# Side-chain changes in a nanobody against the YpjF toxin

The target is the YpjF toxin protein of Enterobacterales, possibly a single domain of it, and the binder is a 117-residue nanobody.

Target sequence: MDTTAIREYQKIAAFLLEKHFGLTLNDTNLHDDAVVQALVELNVPVFEAINQLVEKYHLDRIDQNAWSPRSPLLTASHFMVAVLETVPENVQLVRSDETGDRPNQH

Starting nanobody: QLQLVESGGGLVQAGGSLRLSCTASGSTYLSGWFRQGPGKEREFVAYIYSNSNRGYYADSVKGRFTISRDNAKNTLYLQMNSLKSEDTAVYYCAAVYRLDGELYSVWGKGTRVTVSS

Numbering runs sequentially along each chain and follows no antibody scheme. All structures here are predicted, and every binding outcome is computed from them rather than measured.

## The site

In the starting model, binder Leu30, Phe34, Phe44, Tyr47 and Trp107 cover a largely nonpolar helical surface formed by target Ala76, Ser77, Phe79, Met80, Val83 and Leu84. Binder residues 103 to 105 run alongside the target loop that follows, from Val87 to Asn90. Elsewhere, binder Tyr56 meets target Pro45 and Phe47, while binder Arg54 and Arg98 pair with target Glu48 and Glu8, respectively.

Each mutant is built from and compared with the reference, meaning the best design so far.

## p.Tyr104Leu

Binder Tyr104 rests against target Pro88 and Asn90. Leucine is predicted to leave binding about the same, so the starting design remains the reference.

Leu104 keeps the contact with the proline and loses the one with the asparagine. This suggests that the extra reach of the ring adds little.

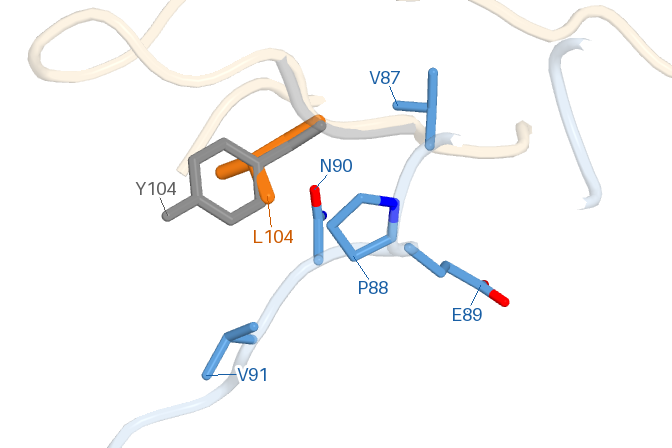
The p.Tyr104Leu site beside target residues Val87 to Val91, with the old side chain gray, the new one orange and the target blue. These views use one predicted model apiece and draw its polar contacts as dashes; only those that persist from model to model count as bonds in the text.

## p.Tyr47Ile

Binder Tyr47 lies across Ala76, Phe79 and Met80 of the target helix. The change to isoleucine is predicted to diminish binding greatly, and tyrosine stays.

The mutant cannot be placed reliably on the target, so its contacts are unknown. Isoleucine is hydrophobic, but its short, branched shape probably cannot replace a broad, flat ring.

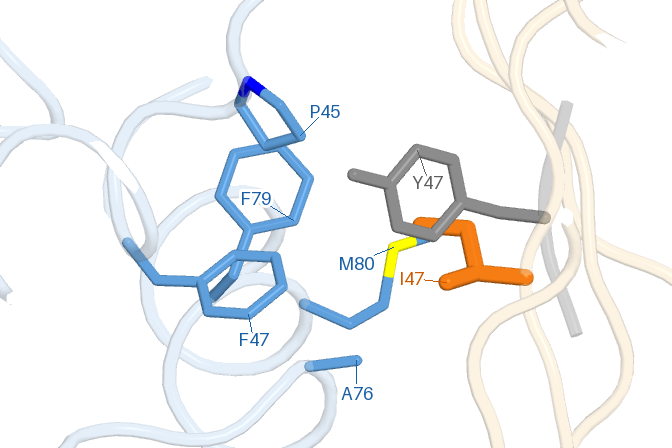
The p.Tyr47Ile site with target Pro45, Phe47, Ala76, Phe79 and Met80.

## p.Ser105His

Binder Ser105 forms backbone-to-backbone hydrogen bonds with target Pro88 and Asn90. Histidine here is predicted to boost binding, and this mutant becomes the reference.

His105 preserves those bonds, nestles against target Leu84, Val87, Pro88 and Glu89, and adds a hydrogen bond to the Val87 backbone. The likely advantage is that an imidazole ring fills space serine leaves empty while offering a polar group to the loop.

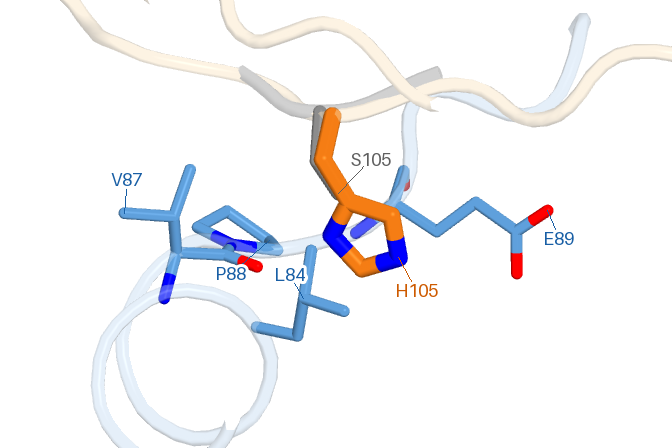
The p.Ser105His site with target Leu84, Val87, Pro88 and Glu89.

## p.Tyr49Phe

Binder Tyr49 only grazes target Phe79, and phenylalanine removes its hydroxyl. Predicted binding is essentially unchanged, and the mutation is not kept.

Phe49 sits more fully against target Phe79. Closer contact between these rings apparently brings no net benefit.

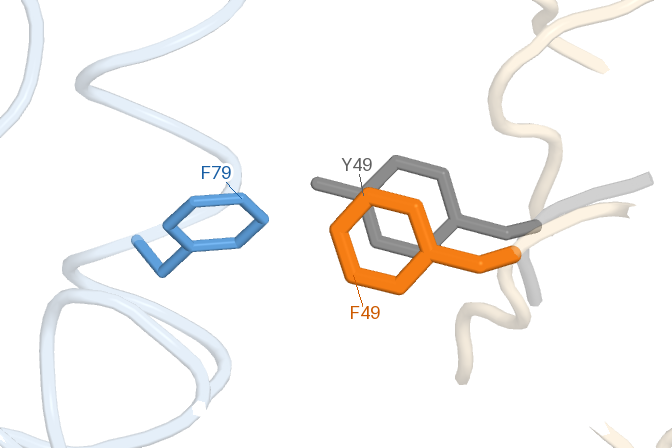
The p.Tyr49Phe site with target Phe79.

## p.Tyr56Thr + p.Tyr97His

Binder Tyr56 leans on target Pro45 and Phe47, while binder Tyr97 touches and hydrogen-bonds to target Asn90. Together, the mutations are predicted to diminish binding sharply, so the reference stands.

Thr56 reaches only target Phe47, and His97 hardly meets target Asn90. Binder Tyr47 also loses target Ala76, and the salt bridge from binder Arg54 to target Glu48 disappears. Shrinking both side chains may loosen separate parts of the interface, but their shares of the loss cannot be told apart.

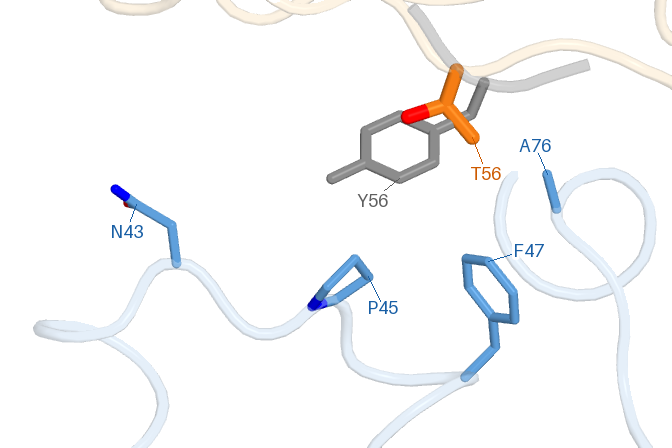
The p.Tyr56Thr site with target Asn43, Pro45, Phe47 and Ala76.

## p.Leu103Lys + p.Tyr104Ser

Binder Leu103 contacts target Glu8 and Val87, and its neighbor Tyr104 contacts target Pro88 and Asn90. This pair is predicted to diminish binding greatly and is dropped.

Lys103 makes a salt bridge with target Glu8 but loses Val87, and Ser104 merely brushes the loop. Binder His105 gains a hydrogen bond to the backbone of target Pro88. The new polar interactions probably fail to repay the lost packing, although neither mutation is tested alone.

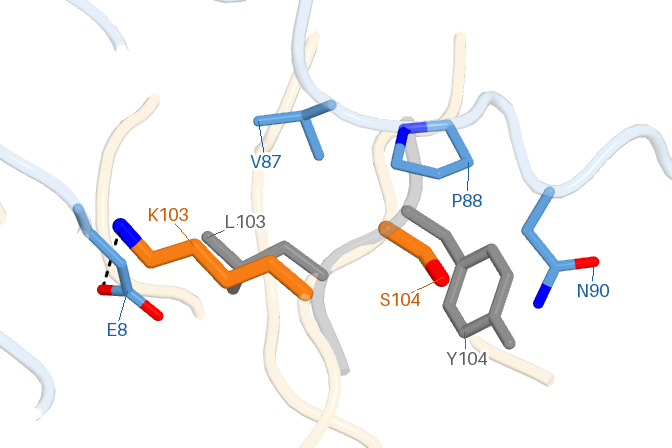
The p.Leu103Lys + p.Tyr104Ser sites with target Glu8, Val87, Pro88 and Asn90.

## p.Leu103Trp

Binder Leu103, which spans target Glu8 and Val87, now becomes a much larger aromatic residue. Tryptophan is predicted to diminish binding, and leucine is retained.

Trp103 touches target Thr4 and Glu8 but no longer Val87. Binder Arg98 trades its salt bridge with target Glu8 for contact and a hydrogen bond with Thr4, and binder Tyr97 loses its packing against target Asn90. Both replacements of Leu103 give up the valine, hinting that leucine's fit there matters.

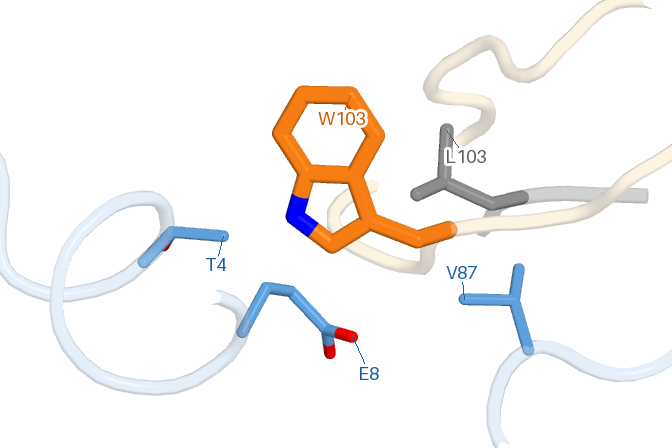
The p.Leu103Trp site with target Thr4, Glu8 and Val87.

## p.Tyr29Lys + p.Tyr49Glu

Binder Tyr29 hydrogen-bonds to target Glu8, and binder Tyr49 makes marginal contact with target Phe79. Replacing both with charged residues is predicted to boost binding. The pair joins His105 in the new reference.

Lys29 scarcely reaches target Glu8, Glu49 has no consistent partner, and binder Leu30 loses target Val83. These contacts do not explain the gain, and neither mutation can take the credit alone.

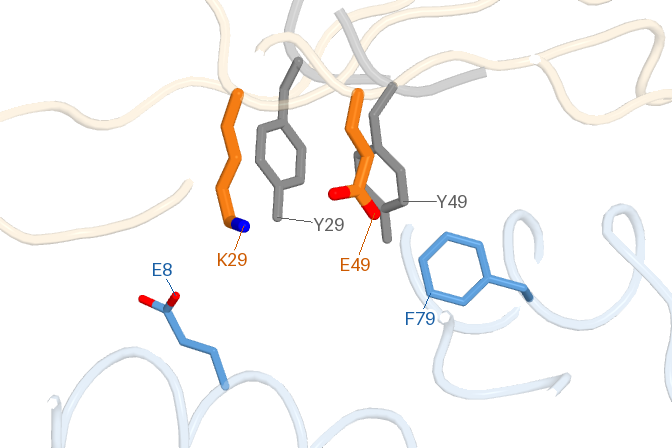
The p.Tyr29Lys + p.Tyr49Glu sites with target Glu8 and Phe79.

## p.Tyr56Arg

The ring of binder Tyr56 covers target Pro45 and Phe47. Arginine in its place is predicted to diminish binding and is not carried forward.

Arg56 forms a salt bridge with target Glu48 and leaves both former partners. Aromatic rings stack well against proline and phenylalanine, and a charge pair competing with water is probably a poor exchange.

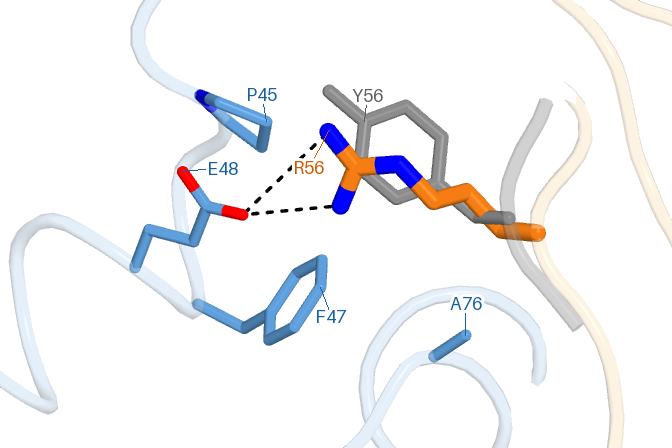
The p.Tyr56Arg site with target Pro45, Phe47, Glu48 and Ala76.

## p.Leu30Phe + p.Asn51Gly

Binder Leu30 sits against target Phe79 and Met80, while binder Asn51 just skims target Asn43. The combination is predicted to diminish binding, leaving the reference in place.

Phe30 retains only target Phe79, and Gly51 makes no lasting contact. Binder Lys29 gains a salt bridge to target Glu8, and binder Leu103 gains contact with target Val87. However, binder Gln1 loses its hydrogen bond to the target Asn90 backbone, and binder Arg54 loses its salt bridge. Either the bulkier ring or glycine's flexibility could shift the fit.

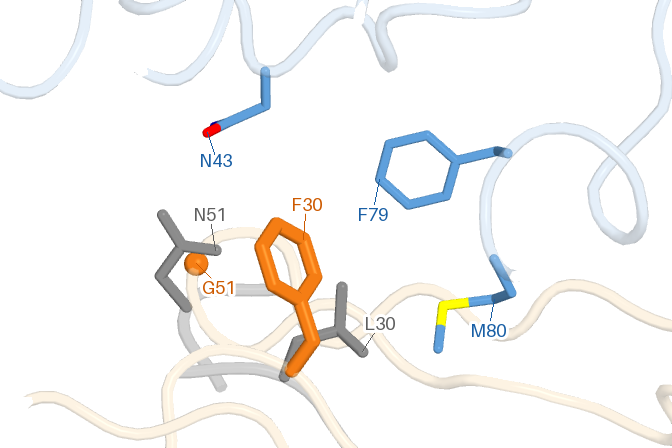
The p.Leu30Phe + p.Asn51Gly sites with target Asn43, Phe79 and Met80.

## p.Arg54Phe

Binder Arg54 forms a salt bridge with target Glu48. With phenylalanine there, predicted binding stays about level, and the reference is unchanged.

Phe54 finds no stable partner on the target. The bridge therefore seems to contribute little, as is common for charge pairs exposed to solvent.

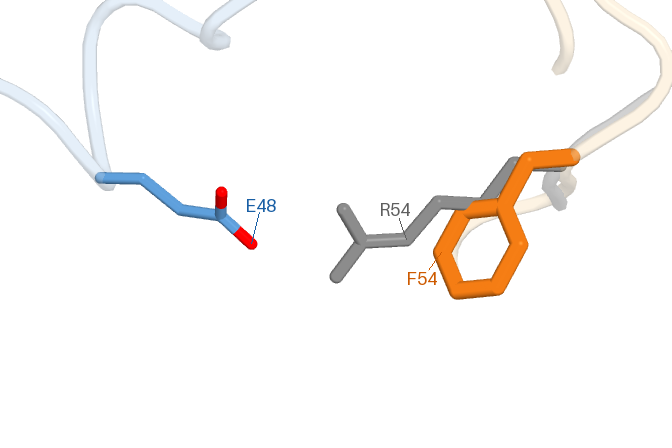
The p.Arg54Phe site with target Glu48.

## p.Arg54Tyr

Tyrosine offers a hydroxyl in place of the charge that pairs binder Arg54 with target Glu48. It is predicted to have no appreciable effect on binding, and arginine stays.

Tyr54 also makes no persistent contact, which supports the inference that this position is tolerant.

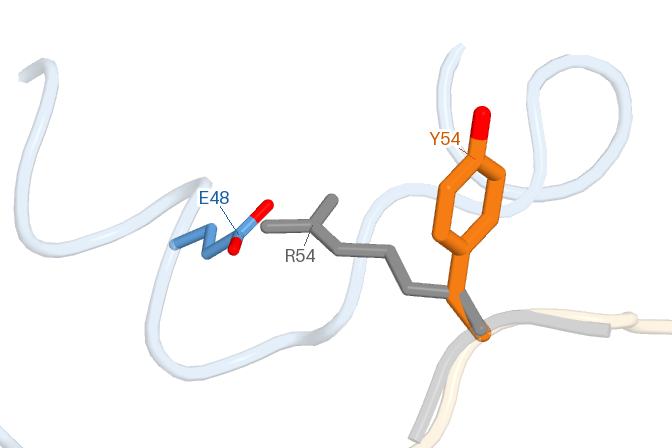
The p.Arg54Tyr site with target Glu48.

## p.Tyr47Leu + p.Arg54Tyr

Binder Tyr47 contacts target Ala76, Phe79 and Met80, and binder Arg54 pairs with target Glu48. The double mutation is predicted to diminish binding severely and is set aside.

Leu47 still touches all three helix residues, while Tyr54 has no regular partner. Binder Leu30, Tyr56 and Leu103 gain contacts with target Val83, Ala76 and Val87, respectively, and binder Gln1 loses its hydrogen bond to target Asn90. Because p.Arg54Tyr alone is neutral in the same reference, p.Tyr47Leu is the likely cause. Touching the same residues need not mean fitting them equally well.

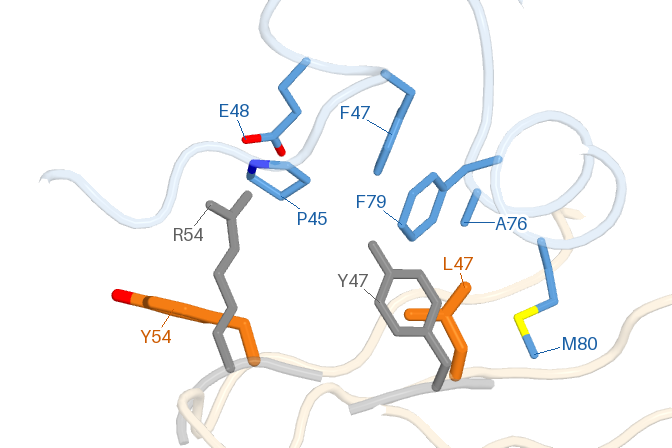
The p.Tyr47Leu + p.Arg54Tyr sites with target Pro45, Phe47, Glu48, Ala76, Phe79 and Met80.

## p.Tyr97Leu

Binder Tyr97 hydrogen-bonds to target Asn90. Substituting leucine is predicted to diminish binding, so tyrosine is kept.

Leu97 has no dependable contact, and binder Gln1 loses its hydrogen bond to the target Asn90 backbone. Binder Leu2 now touches that asparagine, and binder Lys29 pairs with target Glu8. These additions apparently cannot replace the lost hydrogen bonds.

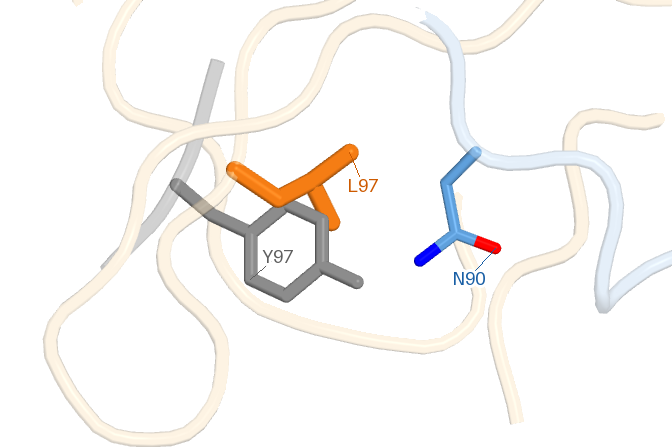
The p.Tyr97Leu site with target Asn90.

## p.Glu49Met

Binder Glu49 has no consistent contact with the target. Methionine is predicted to boost binding, and this mutant becomes the reference.

Met49 makes no consistent contact either, but binder Lys29 gains a salt bridge to target Glu8. That bridge also appears in mutants that fare worse, so it is an incomplete explanation. Removing a negative charge near an acidic target might help, but the effect appears indirect and its cause is uncertain.

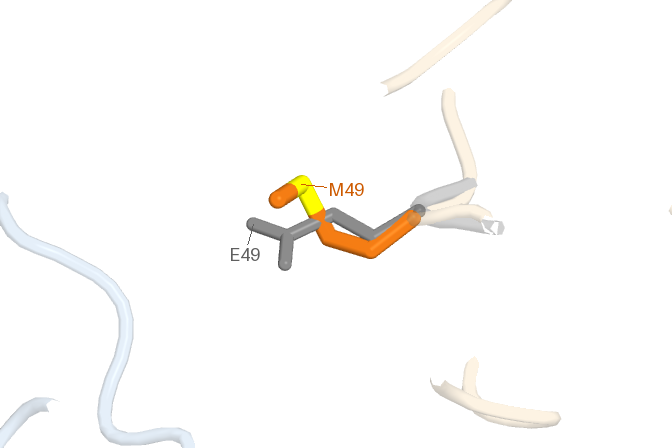
The p.Glu49Met site, with no target residue close enough to be drawn.

## p.Tyr47Trp + p.Tyr97His

Binder Tyr47 lies on target Ala76, Phe79 and Met80, and binder Tyr97 touches and hydrogen-bonds to target Asn90. Exchanging both rings is predicted to diminish binding greatly, and the reference holds.

No trustworthy arrangement of the complex emerges. Tryptophan may crowd the helix and histidine may fall short of the asparagine, but this mutant cannot separate the two effects.

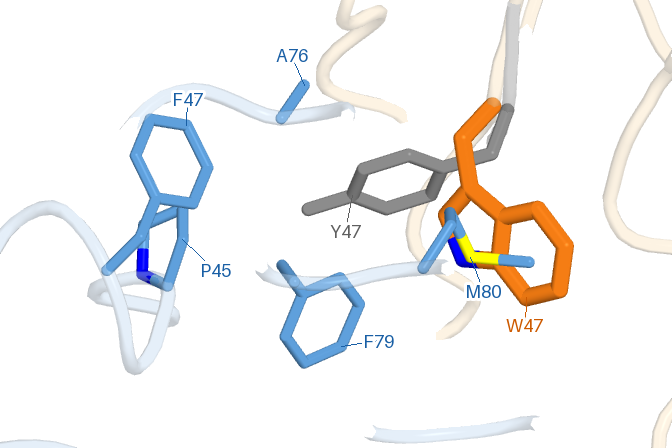
The p.Tyr47Trp site, laid onto the reference pose, with target Pro45, Phe47, Ala76, Phe79 and Met80.

## The best design and what the target favors

The best design carries p.Tyr29Lys + p.Tyr49Met + p.Ser105His relative to the start. Together these are predicted to boost binding greatly, and the interface is modelled with confidence.

Final nanobody: QLQLVESGGGLVQAGGSLRLSCTASGSTKLSGWFRQGPGKEREFVAYIMSNSNRGYYADSVKGRFTISRDNAKNTLYLQMNSLKSEDTAVYYCAAVYRLDGELYHVWGKGTRVTVSS

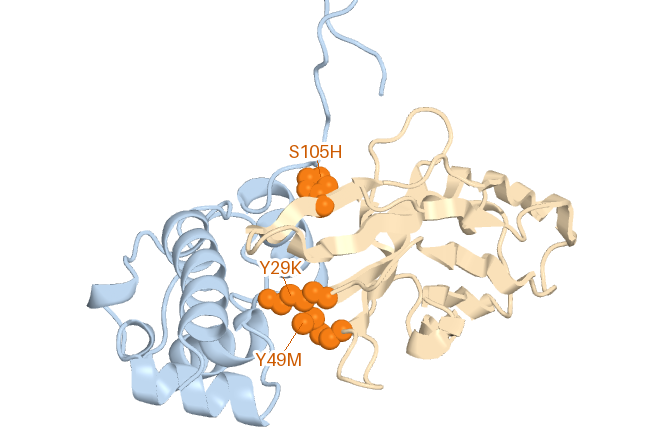
The whole final complex, with the target pale blue, the binder pale orange and the side chains that differ from the start as orange spheres.

The predictions favor a nonpolar, largely aromatic face over the target helix around Met80. Tyrosine at binder position 47 is the clearest preference, since every mutant replacing it fares far worse. Binder Leu30, Phe34, Phe44 and Trp107 complete this face, although the last three are untested. Nearby, binder Tyr56 suits target Pro45 and Phe47.

Along the target loop, the models favor histidine at binder position 105 for packing and hydrogen bonding, leucine at 103 to reach target Val87, and tyrosine at 97 to bond with target Asn90. Binder position 104 accepts leucine, and 54 accepts phenylalanine or tyrosine. Methionine is preferred to glutamate at binder position 49, while Lys29 is supported only as part of a pair.

The predictions argue against shrinking binder Tyr47, Tyr56 or Tyr97, putting a bulky ring at 103, or trading nonpolar packing for a salt bridge.